The target is a DUF4157 domain-containing protein from Chloroflexota.

Target sequence: MKHSEWREQYFEKVAASSEEGAAAVRFVKEKQVRVGLKRARKSVGAFWVWGRAFYLNKAHYTEESALINPRAWTLFVHETRHLQQGAATAISVYGELDAWQVEFRLLKKLTGHTLKPELEELLSLPLSFNRPVLKRARQLMMRHAGFWYGAWILPLYPIHKEILYWFTRKQFD

Starting minibinder sequence: EEEEEDDEDEEQEFENFLFFLKIVFGGDVEAFLSFLASEVSPDFFGSEEDKEKWFAMVDFLAEYLRR

Modelled complex:
């Protein structure tokens, strides 16, 4: 199967899965985001490249499995959310909480199943700049994805807000 | 009264943030400064005092990235 043909089928599956999926596909097409598969460390399911690309991790997915596995569709939505956030937000616990919430709310809708307790709690958190909330989100992410996911090194806030916090010690609303 | 901030965890969080900046930007101070300039709007600061503190912190971080 040609890569361009596979990509169109993958977009069709994602768009048909949900309104969230349809919106993500529109964004990817409008911004001409590259979509494909590349190998990365086993702790990640997919990854993004600064406004240019989204890749499923070849360690976990194939072209065929991406067309039938709801996890591949929710990962598309997750990584597209990072592209929509912009770089400063995307590489923060705040940005990850946003993307994880979109991903796993969608996964619940697609599967009809309750999630593991740590994910259910993560979905219950407000998406806010409250530092205790973001510390808890990081904790839950690490519990679910493990230490090597690397959430522990992410700033809680987007980089520019994190810098301001450390110099003023003022929390954002 | 009994409950107090965990100041040692705050220090570790700041060290983690410095480490994070090193991972993302390495020694490329120009990339770091350009990135911040693209993210900060005129209304980012709540006061002139915060603005002055911001530039002082950015200078510190730029020097840290240089090693």

All structures and outcomes here are computed rather than measured, with each effect drawn from a comparison of predicted interfaces.

## Round 1: positions 10 and 20

The binder's first helix takes E to D at position 10 and F to S at position 20. The modelled interface deteriorates, and the starting design remains the incumbent.

Binder F20 lies against a hydrophobic patch formed by target I91, I153, L154, P155 and I159, whereas the small, polar serine reaches only I153. Binder D10 trades a hydrogen bond to target Y165 for a salt bridge with R169. The lost ring is the likelier cause, though the two mutations are not separated.

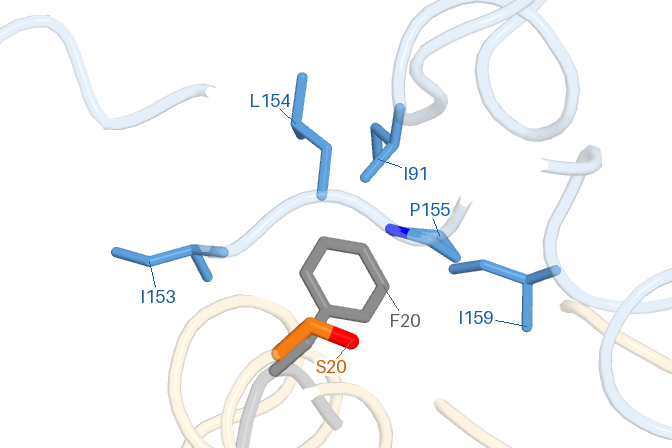
F to S at position 20, with the old side chain gray, the new one orange, and target I91, I153, L154, P155 and I159 blue. Each close-up shows one of several predicted models, with close polar atoms joined by dashes; the text follows the consensus of the predictions, so the two can differ.

## Round 2: positions 13, 20 and 56

The mutations are E to S at position 13, F to D at position 20 and A to L at position 56. This variant is predicted to bind far worse and is dropped.

It cannot be placed reliably on the target, so only the old contacts offer clues. Serine cannot replace the salt bridges from binder E13 to target R131, K135 and R138, and aspartate at position 20 would bring a charge into the hydrophobic patch. The effect of enlarging binder A56, beside target F167, is unknown.

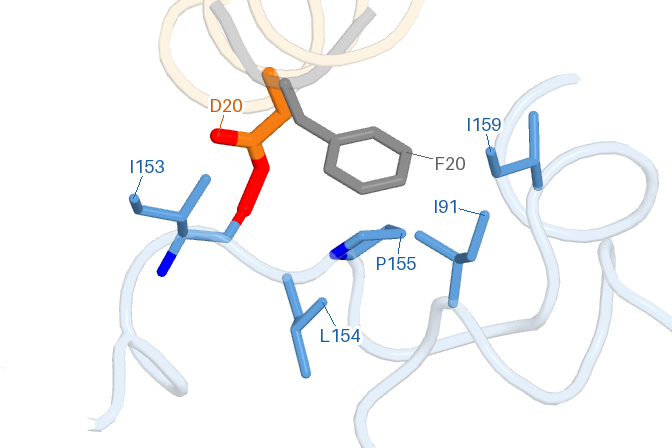
F to D at position 20, with target I91, I153, L154, P155 and I159.

## Round 3: positions 10, 23 and 53

E to L at position 10, I to L at position 23 and K to R at position 53 are together predicted to be tolerated. With no real gain, the incumbent stays.

Two swaps are conservative and keep their partners: binder L23 still meets target I153, and binder R53 still meets target F167. Binder L10 gives up the hydrogen bond to target Y165 but rests against W166 and R169. The salt bridge from binder E13 to target R138 also goes, without evident net cost.

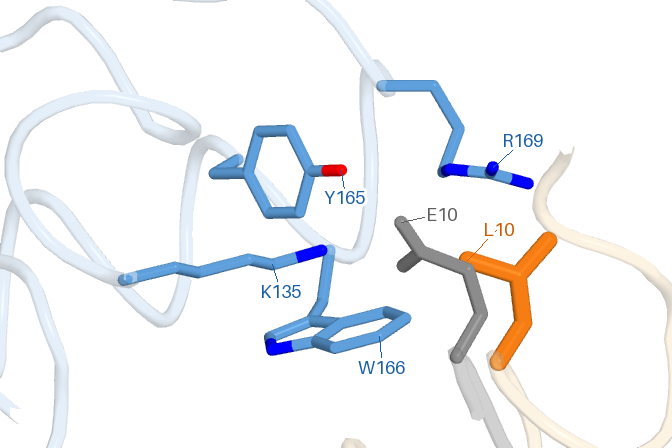
E to L at position 10, with target K135, Y165, W166 and R169.

## Round 4: positions 36 and 54

This round pairs L to A at position 36, in the second helix, with W to F at position 54, in the third. The pair is predicted to be damaging and is not kept.

Binder L36 and W54 both cover target H160 and I163. Alanine only grazes I163, while phenylalanine holds target I163 and L164 but loses H160. Shrinking both side chains probably leaves this surface too thinly covered.

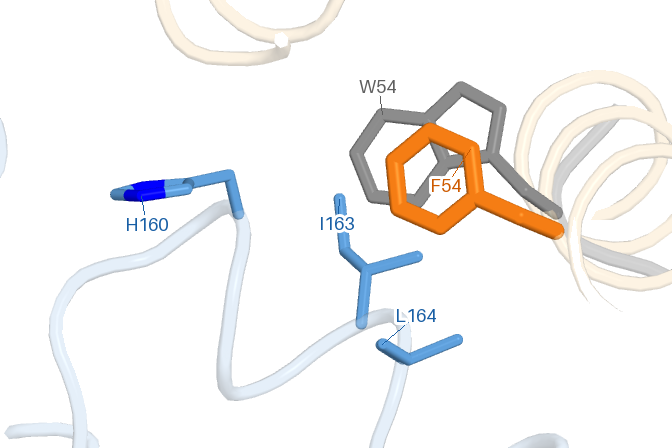
W to F at position 54, with target H160, I163 and L164.

## Round 5: positions 16 and 57

With N to Y at position 16 and M to Y at position 57, the modelled interface improves. This variant becomes the incumbent.

In the third helix, binder M57 touches target I163, W166 and F167. Its replacement concentrates on F167, lying against it and hydrogen bonding to its backbone. Binder F60 and L61 also reach that residue, although binder K53 leaves it and E13 loses its bridge to target R131. Binder Y16 only brushes target I153. A closer fit around F167 is a plausible explanation, but neither tyrosine can be credited alone.

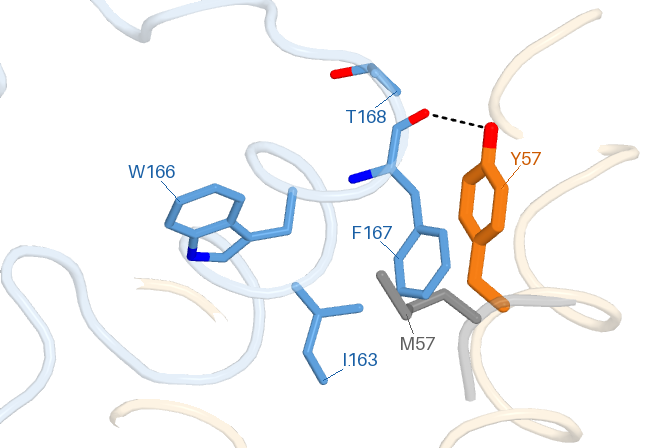
M to Y at position 57, with target I163, W166, F167 and T168.

## Round 6: positions 36, 39 and 44

The variant carries L to D at position 36, E to G at position 39 and F to L at position 44. It is predicted to bind worse, so the incumbent stands.

All three original side chains contact target H160. Binder L36 also covers target I163, binder E39 meets target A88, and the binder's loop residue F44 reaches target K161, L164 and F172. Each replacement makes only glancing contact. The wrapping around H160 seems to loosen, and contacts gained elsewhere do not compensate.

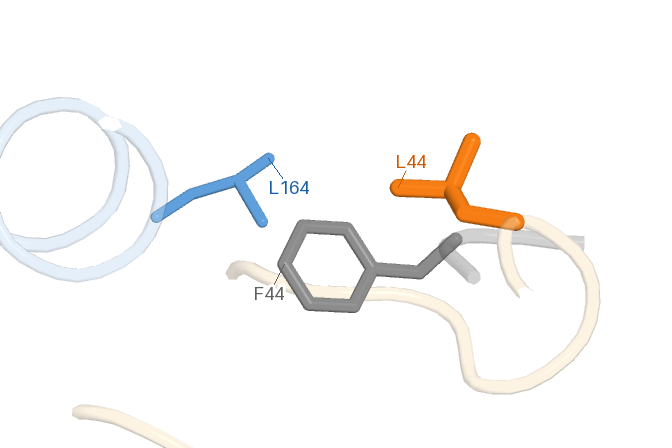
F to L at position 44 beside target L164, with the old binder laid onto the new pose.

## Round 7: positions 10, 53 and 54

E to D at position 10 returns, alongside K to G at position 53 and W to Y at position 54. The combination is predicted to be advantageous, and all three mutations enter the incumbent.

Binder Y54 keeps an aromatic ring against target I163 and L164, adds F167, and hydrogen bonds to the backbone of H160. Binder D10 retains the salt bridge to target R169 that E10 makes in the preceding incumbent and adds contact with W166. Glycine replaces a lysine that no longer has a steady partner. Tyrosine's mix of ring and hydroxyl may suit this site, but its contribution is not isolated.

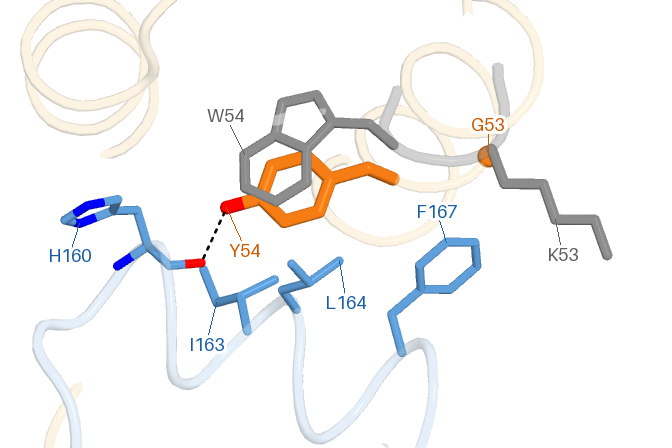
W to Y at position 54 and K to G at position 53, with target H160, I163, L164 and F167.

## Round 8: positions 10, 40 and 57

Next come D to K at position 10, V to W at position 40 and Y to R at position 57. The modelled interface deteriorates sharply, and none is kept.

Reversing the charge at binder position 10 removes the salt bridge to target R169. Binder R57 loses target W166 and sets a charged side chain against hydrophobic I163 and F167. Either could explain the decline. The bulky W40, in a binder loop, only skims target H160, much as valine does.

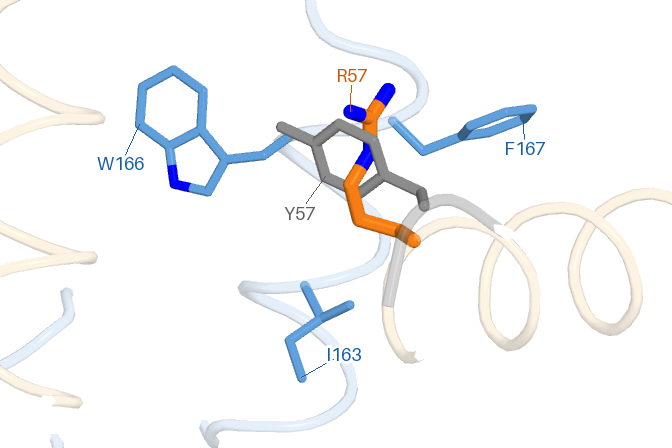
Y to R at position 57, with target I163, W166 and F167.

## Round 9: positions 2 and 20

E to V at position 2 accompanies F to S at position 20. The result is predicted to bind worse than the incumbent and is set aside.

Binder position 2 has no lasting contact with the target in either form. Serine at position 20 again keeps only target I153 out of the whole hydrophobic patch, which strengthens the inference that the missing ring is responsible.

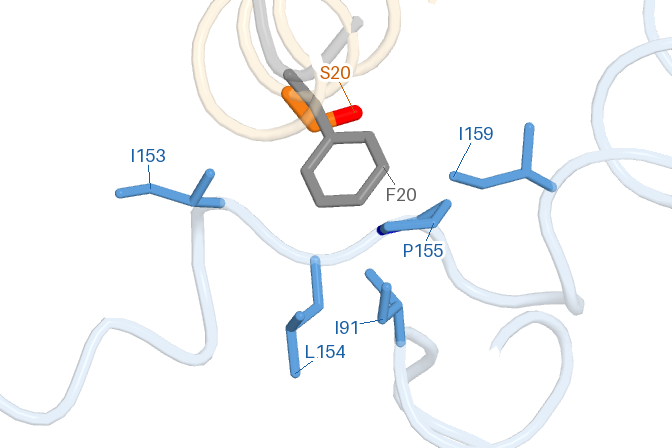
F to S at position 20, with target I91, I153, L154, P155 and I159.

## Round 10: positions 2 and 39

E to V at position 2 now comes with E to Q at position 39. The modelled interface is essentially unchanged, and the incumbent is retained.

Binder Q39 sits against target A88 and H160 just as glutamate does, suggesting that this contact does not need a charge. Since V2 appears harmless here, the loss in round 9 most likely belongs to position 20.

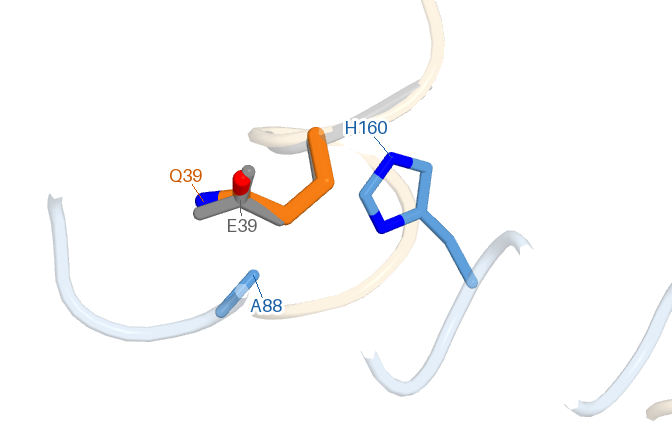
E to Q at position 39, with target A88 and H160.

## Round 11: positions 13, 36 and 57

The mutations are E to R at position 13, L to F at position 36 and Y to R at position 57. They are predicted to be severely damaging and are discarded.

No dependable arrangement of the complex emerges. In the incumbent, binder E13 pairs with target R131 and R138, which would probably repel an arginine. Phenylalanine may crowd the space by target H160 and I163, and binder R57 repeats a suspect mutation from round 8.

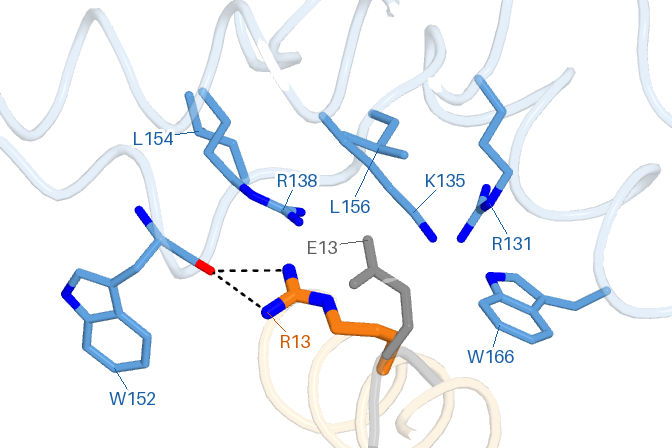
E to R at position 13, with target residues including R131, K135, R138 and W166.

## Round 12: positions 6, 50 and 57

D to F at position 6, D to E at position 50 and Y to M at position 57 are predicted to be tolerated. They do not displace the incumbent.

Binder F6 finds no steady partner, and binder E50 reaches target T168. The restored methionine keeps only target F167. Binder Y54 loses its contact with target F167 and its backbone hydrogen bond, resting against H160 instead, while binder F17 and V40 gain contacts. Neither Y57 nor that hydrogen bond appears indispensable, although the gains may mask a cost.

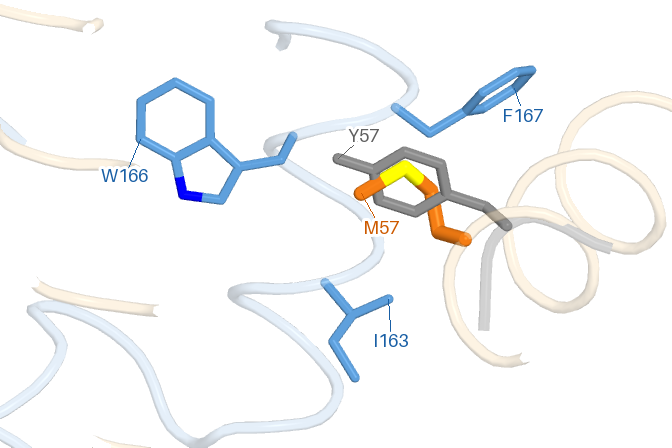
Y to M at position 57, with target I163, W166 and F167.

## Round 13: positions 17, 54 and 61

This round combines F to L at position 17, Y to H at position 54 and L to E at position 61. Predicted binding is far worse, and the incumbent holds.

The variant's placement is too uncertain to read contacts from. All three original residues touch target I163, and binder F17 also spans target P155, E162 and W166. Two smaller side chains and a new charge plausibly break up the hydrophobic cover over I163.

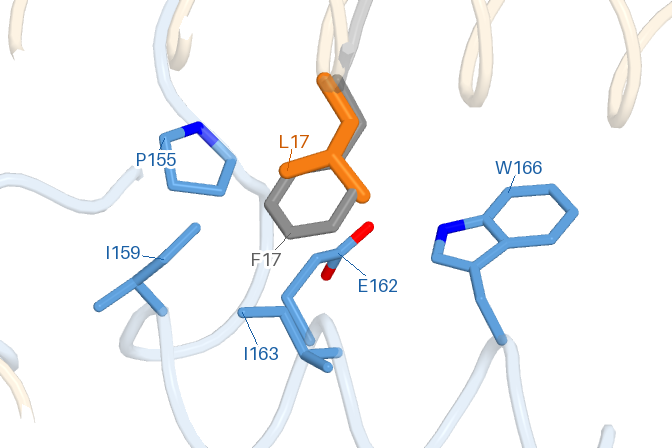
F to L at position 17, with target P155, I159, E162, I163 and W166.

## Round 14: positions 20, 23 and 57

After F to A at position 20, I to K at position 23 and Y to A at position 57, the modelled interface deteriorates greatly. Nothing is carried forward.

The prediction does not settle on a binding mode. The alanines remove rings from two separate target patches, one around I153 and one around F167, and lysine would put a charge where binder I23 meets target I153. Lost hydrophobic contact is the likely common thread.

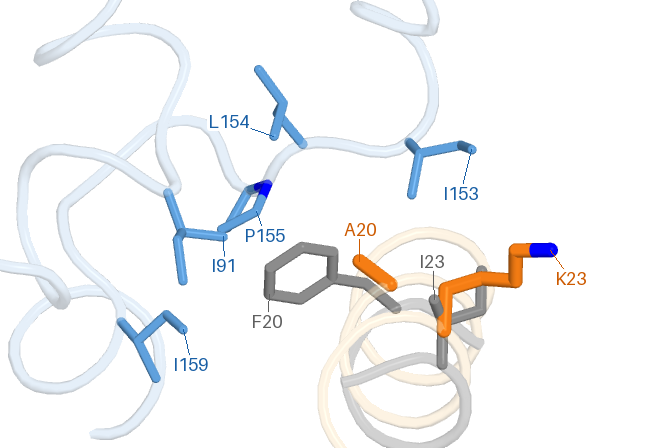
F to A at position 20 and I to K at position 23, with target I91, I153, L154, P155 and I159.

## Round 15: positions 14 and 54

F to I at position 14 is paired with Y to L at position 54. The pair is predicted to be highly damaging and is dropped.

There is no trustworthy model of the new contacts. In the incumbent, binder F14 lies against target W166, and binder Y54 reaches from target H160 to F167. Both replacements are hydrophobic, so at one or both sites the size and flat shape of a ring probably matter too.

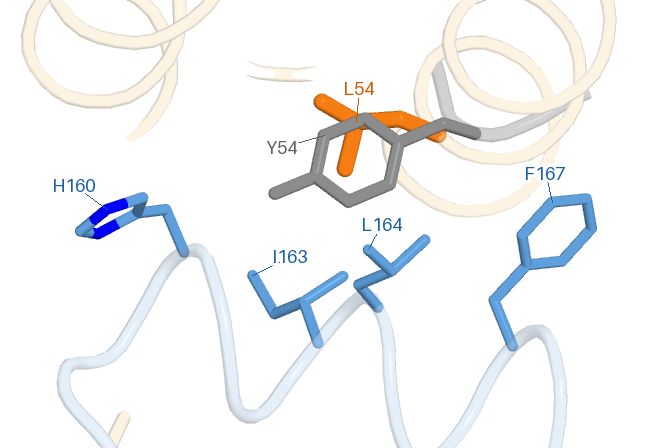
Y to L at position 54, laid onto the earlier design's pose, with target H160, I163, L164 and F167.

## Round 16: positions 36 and 54

The binder receives L to F at position 36 and Y to E at position 54. It is predicted to bind much worse, leaving the incumbent in place.

Again the complex is too uncertain to inspect. Glutamate would put a carboxylate against nonpolar target I163, L164 and F167. Binder F36 may add crowding, but both here and in round 11 it comes with other suspect mutations.

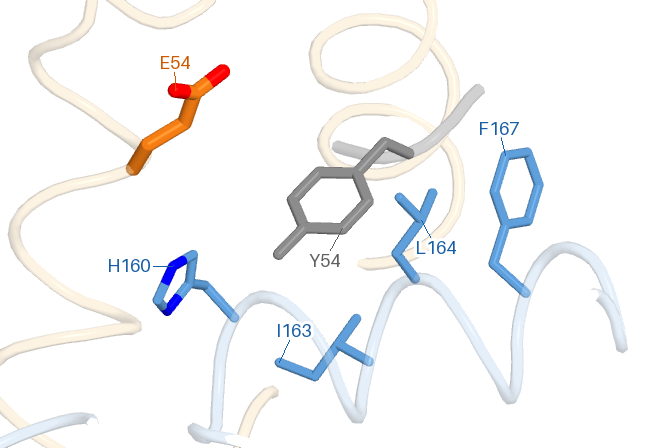
Y to E at position 54, laid onto the earlier design's pose, with target H160, I163, L164 and F167.

## Round 17: positions 16, 53 and 54

The mutations are Y to N at position 16, G to R at position 53 and Y to F at position 54. The modelled interface deteriorates by a wide margin, and the variant is rejected.

Lacking the hydroxyl, binder F54 cannot hydrogen bond to the backbone of target H160. It also loses target F167, which binder R53 now touches. Binder Y16 rests on target W152 in the incumbent, whereas asparagine hardly reaches it, and binder E13 loses its bridge to target R131. Because round 12 sheds the same hydrogen bond without net cost, several losses probably add up here.

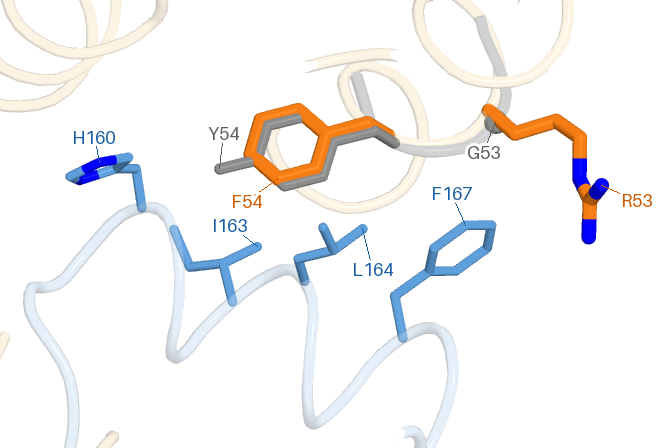
Y to F at position 54 and G to R at position 53, with target H160, I163, L164 and F167.

## Round 18: positions 13, 19 and 61

E to D at position 13, F to Y at position 19 and L to D at position 61 are together predicted to be very damaging. The incumbent is unchanged.

With no reliable bound structure, any explanation is tentative. The shorter acid at binder position 13 may struggle to reach target R131 and R138, and binder Y19 would add a hydroxyl near target I153. Binder D61 would place a charge beside target I163, echoing round 13.

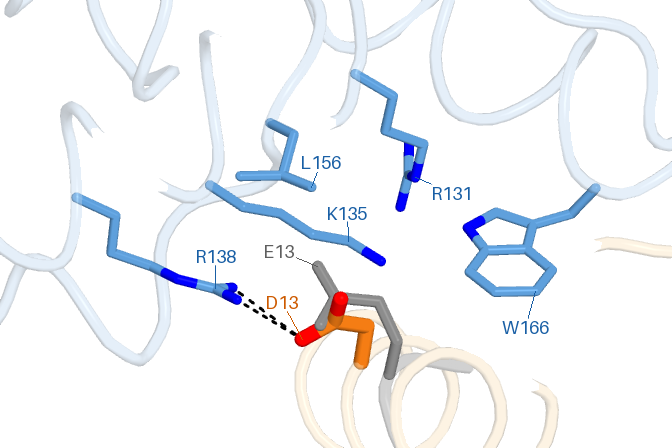
E to D at position 13, with target R131, K135, R138, L156 and W166.

## The best design

The incumbent from round 7 is the best overall and is predicted to bind far better than the start. It carries E to D at position 10, N to Y at position 16, K to G at position 53, W to Y at position 54 and M to Y at position 57.

Final sequence: EEEEEDDEDDEQEFEYFLFFLKIVFGGDVEAFLSFLASEVSPDFFGSEEDKEGYFAYVDFLAEYLRR

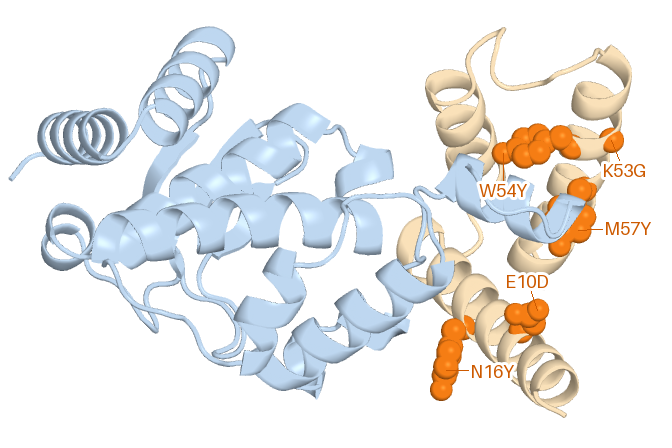
The whole final complex, with the target pale blue, the binder pale orange and the side chains that differ from the start as orange spheres.

## What the predictions favor

The predictions favor a broad hydrophobic face rich in aromatic rings. The clearest case is binder F20, on the target patch from I153 to I159. Evidence from combined mutations also supports keeping binder F14 and F17 against target W166, binder L36 and L61 against target I163, and binder F44 beside target H160.

Tyrosine is the favored residue at binder position 54, where it can both cover nonpolar surface and reach the target backbone. Every variant with F, H, L or E there fares worse, though each carries other mutations. Binder Y16 may help at target W152. Position 57 accepts tyrosine or methionine, position 23 isoleucine or leucine, and position 39 glutamate or glutamine.

Among charged residues, the models favor glutamate at binder position 13, facing target R131 and R138. Aspartate at position 10 pairs with target R169, although leucine is tolerated there in the starting design. The changes to avoid, on these predictions, are positive charge at binder positions 10, 13 and 57, charge at the hydrophobic positions 20, 23, 36, 54 and 61, and small side chains in place of the interface rings.